Student: The target is a YkgJ family cysteine cluster protein from Verrucomicrobiota: MKEPTNAAAAKQLCTDCGFCCSGVLFIDVRIEDKQDLDRVVNCGVELEQHDNQNFLIQPCHCLDERSHCKIYDKRPNMCASFECGVLKHLKTGDWSFSKCKKTVQEAQVHVSSLTNTLLKLGNLDVGVPLFLRTEEVLSQPWDLDGPDSVLELRDQLFQQSADLSSFLETHFLSEEEAQEREES

The starting minibinder is: MRRERRRRRRRLRLMQRLYMLIKAGGEDSPREYLRLFQEYLEESGIDLEGIRQMVEYLERLRRR

Tutor: Every structure and binding outcome here is computed rather than measured.

Student: How would you classify the variant that changes the binder's lysine 23 to histidine?

Tutor: Affinity-reducing, by prediction. Lys23 forms a salt bridge with target Asp155 and a hydrogen bond with target Gln159, while histidine keeps no lasting contact. Shorter and mostly uncharged, it probably cannot replace lysine's positive tip. Lysine stays.

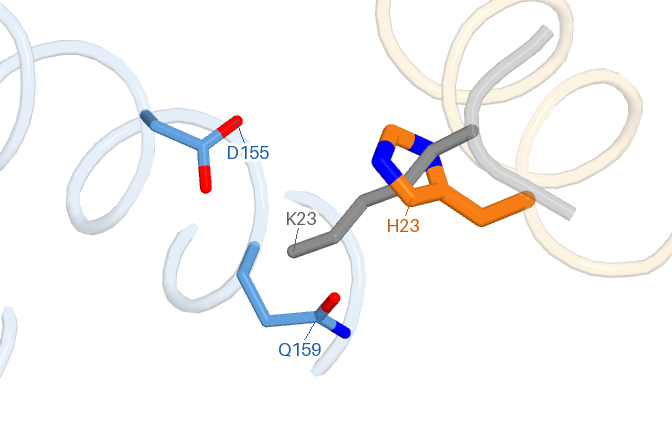
Lysine 23 to histidine, with the old side chain gray, the new one orange, and target Asp155 and Gln159 blue. Each close-up shows one of several predicted models, with close polar atoms joined by dashes; the discussion ignores those that don't recur across predictions.

Student: With arginine 6 to glutamine, arginine 11 to tyrosine and glutamate 56 to phenylalanine, does the variant bind more tightly than the running best?

Tutor: No, it is predicted to bind far less tightly, and is dropped. Originally, Arg6 grazes target Ile27, Arg11 pairs with target Glu135, and Glu56 rests against target Leu144. The variant cannot be placed reliably. Losing the salt bridge may matter, but no single swap can be blamed.

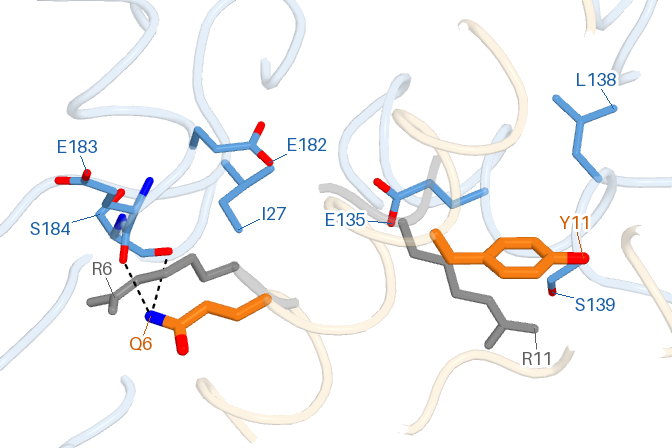
Arginine 6 to glutamine and arginine 11 to tyrosine, with target residues including Ile27 and Glu135.

Student: What do arginine 17 to lysine, tyrosine 57 to leucine and arginine 60 to alanine do to binding?

Tutor: They greatly weaken predicted binding, so none is kept. Arg17 pairs with target Glu169, Tyr57 lies against target Trp142 and Leu151, and Arg60 hydrogen-bonds to the backbone of target Leu144. Smaller side chains might give up those contacts, but the variant's placement is too uncertain to tell.

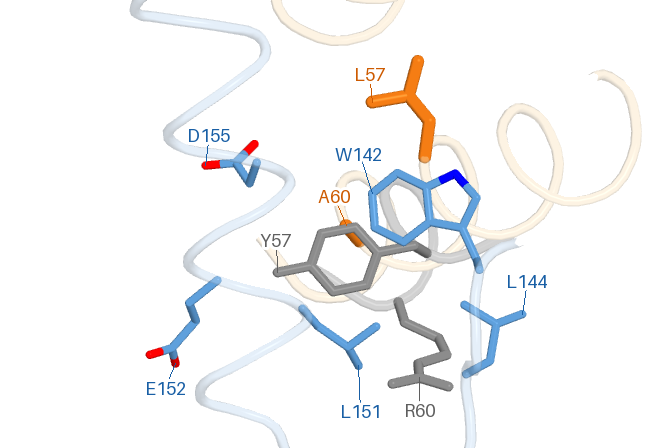
Tyrosine 57 to leucine and arginine 60 to alanine, overlaid on the earlier pose near target Trp142, Leu144 and Leu151.

Student: Could arginine 13 to lysine give the binder a tighter hold?

Tutor: No, the modelled hold stays similar. Both residues touch target Ser165 and pair with target Glu169, suggesting that either positive side chain serves. Lysine adds a salt bridge to target Glu175 without evident benefit, so arginine remains.

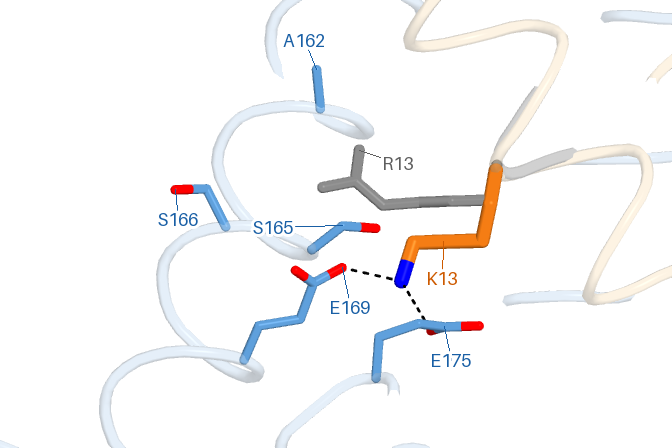
Arginine 13 to lysine, with target Ser165, Glu169 and Glu175.

Student: How's binding affected by tyrosine 19 to lysine?

Tutor: Very negatively, in the prediction. Tyr19 sits against target Trp142, Asp155 and Phe158 and hydrogen-bonds to that aspartate. With lysine, no dependable binding arrangement emerges. A flexible charged chain seems a poor substitute for a broad ring here, even beside an acidic residue. The starting design remains the running best.

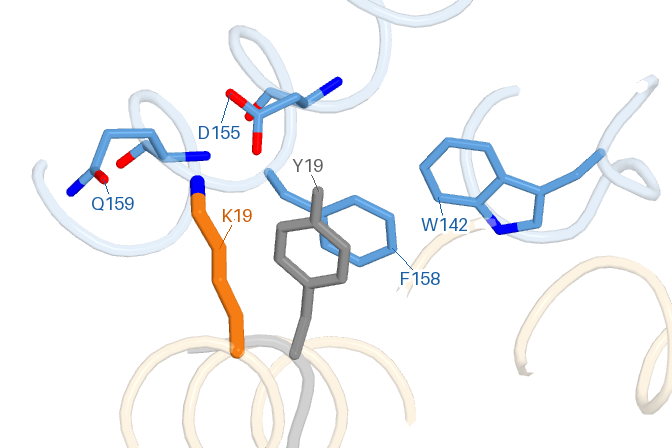
Tyrosine 19 to lysine, overlaid on the earlier pose near target Trp142, Asp155 and Phe158.

Student: Is methionine 54 to phenylalanine affinity-enhancing, affinity-reducing or neutral?

Tutor: Affinity-enhancing, as computed, and it becomes the running best. The local contacts don't explain why: Met54, in the third helix, touches target Trp142 and Phe158, whereas Phe54 has no consistent partner. Elsewhere, binder Arg10 gains contact with target Glu183 and Ser184, and binder Pro30 with target Glu152, while binder Tyr19 and Gln53 leave target Trp142. The binder may be settling differently.

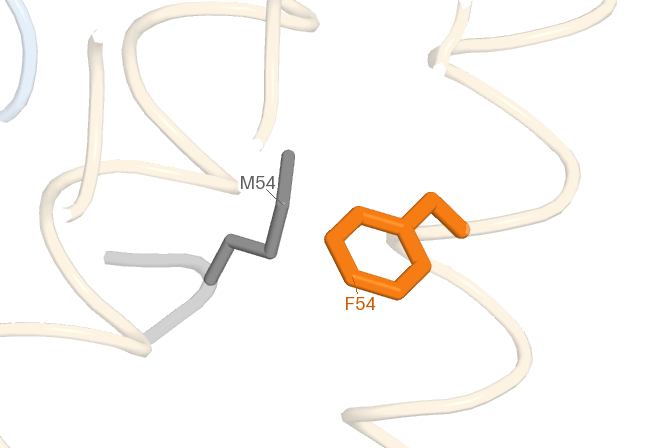
Methionine 54 to phenylalanine, with the old binder overlaid on the new pose and no target residue close enough to draw.

Student: Does adding serine 44 to glutamate, isoleucine 46 to alanine and glutamine 53 to serine make it bind more tightly?

Tutor: Yes, more tightly by prediction, and all three carry forward. Binder positions 44 and 46 make no stable target contact before or after, while Ser53 now brushes target Pro141, Trp142 and Leu144. Binder Met15 gains contact with target Phe158 and binder Glu49 with target Pro141, though Arg10 loses its recent gains. The swaps come together, so none earns individual credit.

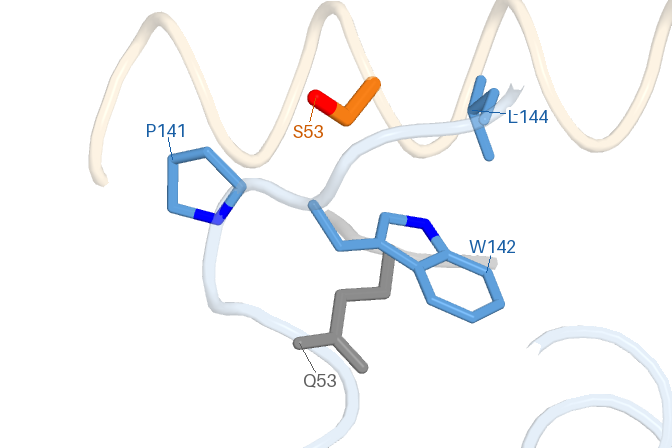
Glutamine 53 to serine, with the old binder overlaid on the new pose near target Pro141, Trp142 and Leu144.

Student: What does glutamine 16 to tyrosine do to binding?

Tutor: It weakens predicted binding. Gln16, in the first helix, hydrogen-bonds to target Ser165 and to both the backbone and side chain of target Ser161. Tyrosine reaches target Phe158 but retains only the bond to the Ser161 side chain. The added ring apparently doesn't repay the lost bonds, and glutamine stays.

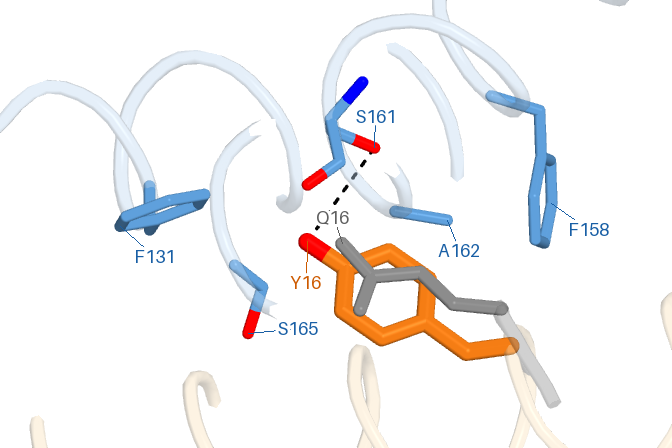
Glutamine 16 to tyrosine, with target Phe158, Ser161, Ala162 and Ser165.

Student: Could glycine 50 to alanine tighten the hold?

Tutor: Yes, a tighter hold is predicted, making this the running best. Gly50 only skims the target around Gln140 and Pro141, whereas alanine nestles against both. Its methyl group may fill a small gap and steady the third helix. Binder Phe54 also gains contact with target Trp142, although binder Tyr57 and Arg60 lose hydrogen bonds.

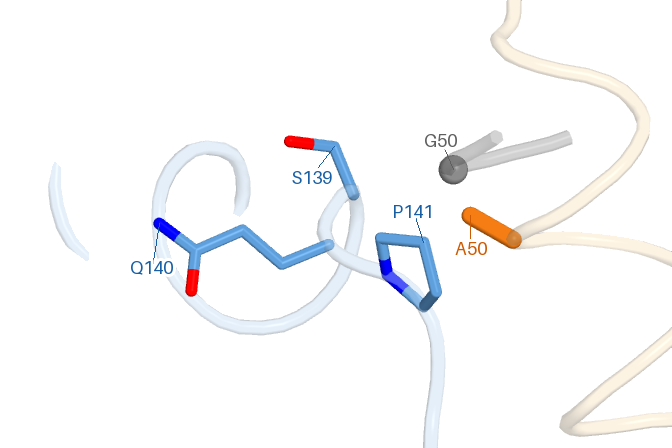
Glycine 50 to alanine, with target Ser139, Gln140 and Pro141.

Student: How's binding affected by glutamine 16 to isoleucine?

Tutor: Negatively, as modelled, so glutamine is kept. Isoleucine still touches target Ser161 and Ala162, but its side chain cannot hydrogen-bond. Together with the tyrosine result, this suggests that glutamine's polar network contributes more than simple contact does.

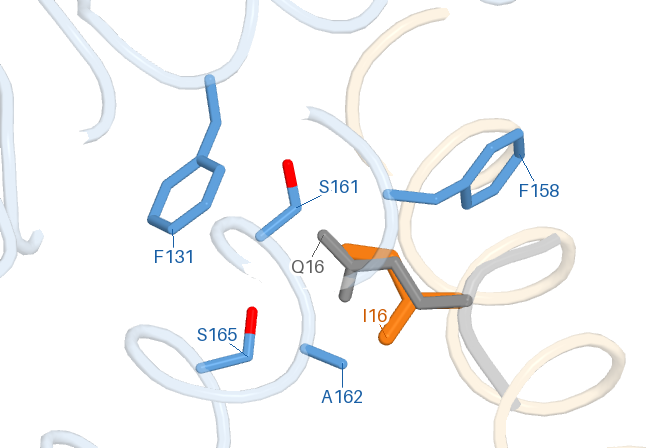
Glutamine 16 to isoleucine, with target Ser161, Ala162 and Ser165.

Student: How would you classify serine 29 to threonine?

Tutor: Affinity-reducing in the prediction, and it is set aside. Neither residue in this binder loop steadily touches the target, so direct contacts offer no explanation. Binder Lys23 loses its salt bridge to target Asp155, among other shifts, so the effect may be indirect.

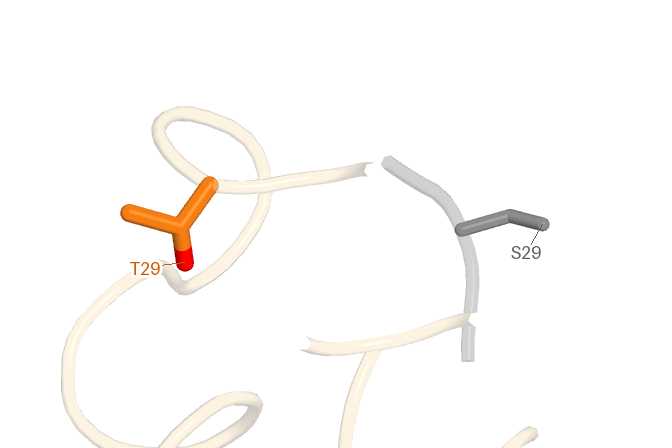
Serine 29 to threonine, with the old binder overlaid on the new pose and no target residue close enough to draw.

Student: Does the aspartate 47 to asparagine variant bind more tightly than the running best?

Tutor: No, about as tightly, by prediction. Asp47, in a binder loop, lightly touches target Ser139 and Pro141. Asparagine adds a hydrogen bond to that serine's backbone, perhaps merely replacing one with water. Aspartate stays.

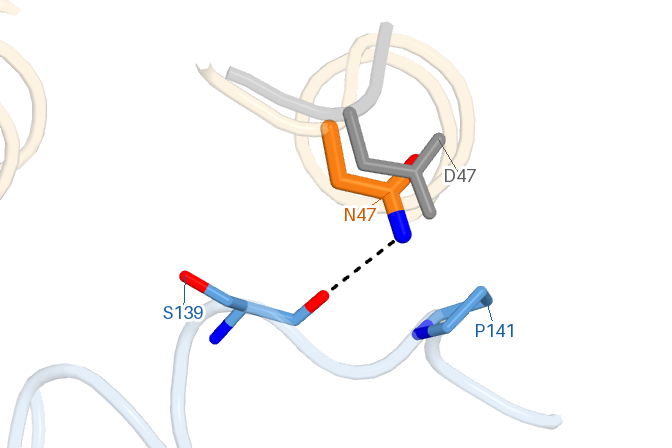
Aspartate 47 to asparagine, with target Ser139 and Pro141.

Student: What does arginine 9 to glutamine do to binding?

Tutor: Nothing notable; predicted binding holds steady. Arg9 lies against target Arg181, a like charge, while glutamine touches target Ile27 instead. Any relief from repulsion may be offset elsewhere, as binder Arg6 loses its hydrogen bond to target Ser184. The swap isn't kept.

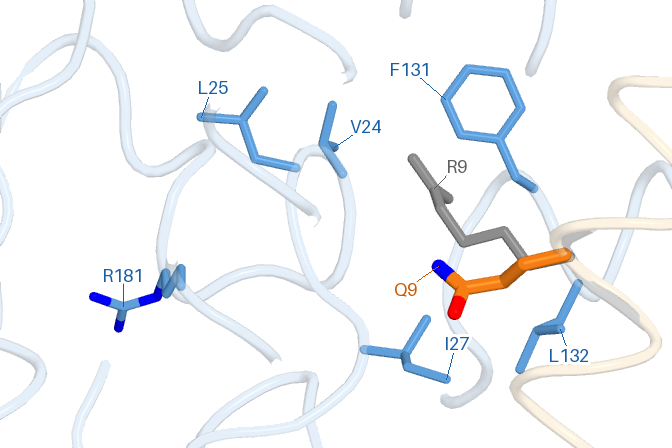
Arginine 9 to glutamine, with target residues including Ile27 and Arg181.

Student: Could glutamine 16 to isoleucine, tyrosine 19 to tryptophan and aspartate 47 to asparagine together give a tighter hold?

Tutor: No, the expected hold stays similar, and the running best is unchanged. Ile16 loses glutamine's hydrogen bonds, and Asn47 bonds to the backbone of target Ser139. Trp19 preserves tyrosine's contacts with target Asp155, Phe158 and Gln159, apart from a bond to the Asp155 backbone. Since isoleucine alone fares worse and asparagine alone is neutral, tryptophan may compensate, but it is never tested alone.

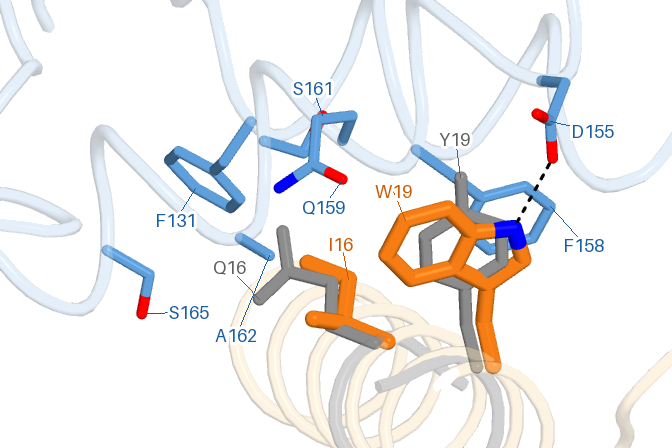
Tyrosine 19 to tryptophan and glutamine 16 to isoleucine, with target Asp155, Phe158, Gln159 and Ser161.

Student: How's binding affected by arginine 5 to aspartate?

Tutor: It isn't, really, according to the prediction. Aspartate loses the salt bridge to target Glu48 but still touches target Leu132, so that bridge looks dispensable. With no gain, arginine remains.

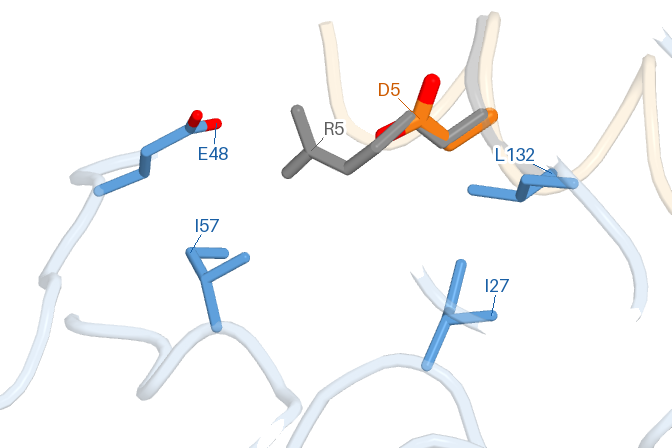
Arginine 5 to aspartate, with target Ile27, Glu48, Ile57 and Leu132.

Student: Which design is best overall?

Tutor: The one carrying Glu44, Ala46, Ala50, Ser53 and Phe54. It is predicted to bind far better than the start, with a confidently modelled interface: MRRERRRRRRRLRLMQRLYMLIKAGGEDSPREYLRLFQEYLEEEGADLEAIRSFVEYLERLRRR

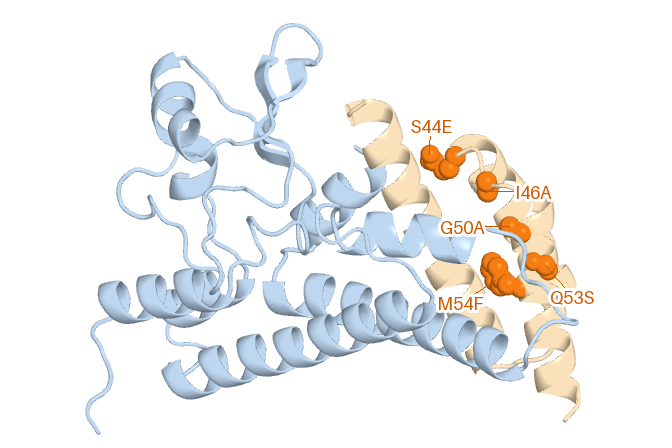
The final complex, with the target pale blue, the binder pale orange, and side chains that differ from the start as orange spheres.

Student: So what does this target want from a binder?

Tutor: The predictions favor a first helix with glutamine at 16 bonding to target Ser161 and Ser165, an aromatic hydrogen-bond donor at 19 beside target Asp155 and Phe158, and lysine at 23 reaching Asp155. Binder Arg2, Arg8, Arg11 and Arg13 meet acidic target residues, while binder Leu12 and Met15 cover target Phe131 and Leu138, though most of these aren't tested individually.

In the third helix, they favor alanine at 50 against target Gln140 and Pro141, and phenylalanine at 54, which ends up beside target Trp142 along with binder Ser53 and Tyr57. Binder positions 5, 9, 13 and 47 tolerate the swaps tried. The predictions argue against trading hydrogen bonds for bulk at 16, putting lysine at 19 or histidine at 23, and assuming that a loop position like 29 is free to change because it makes no contact.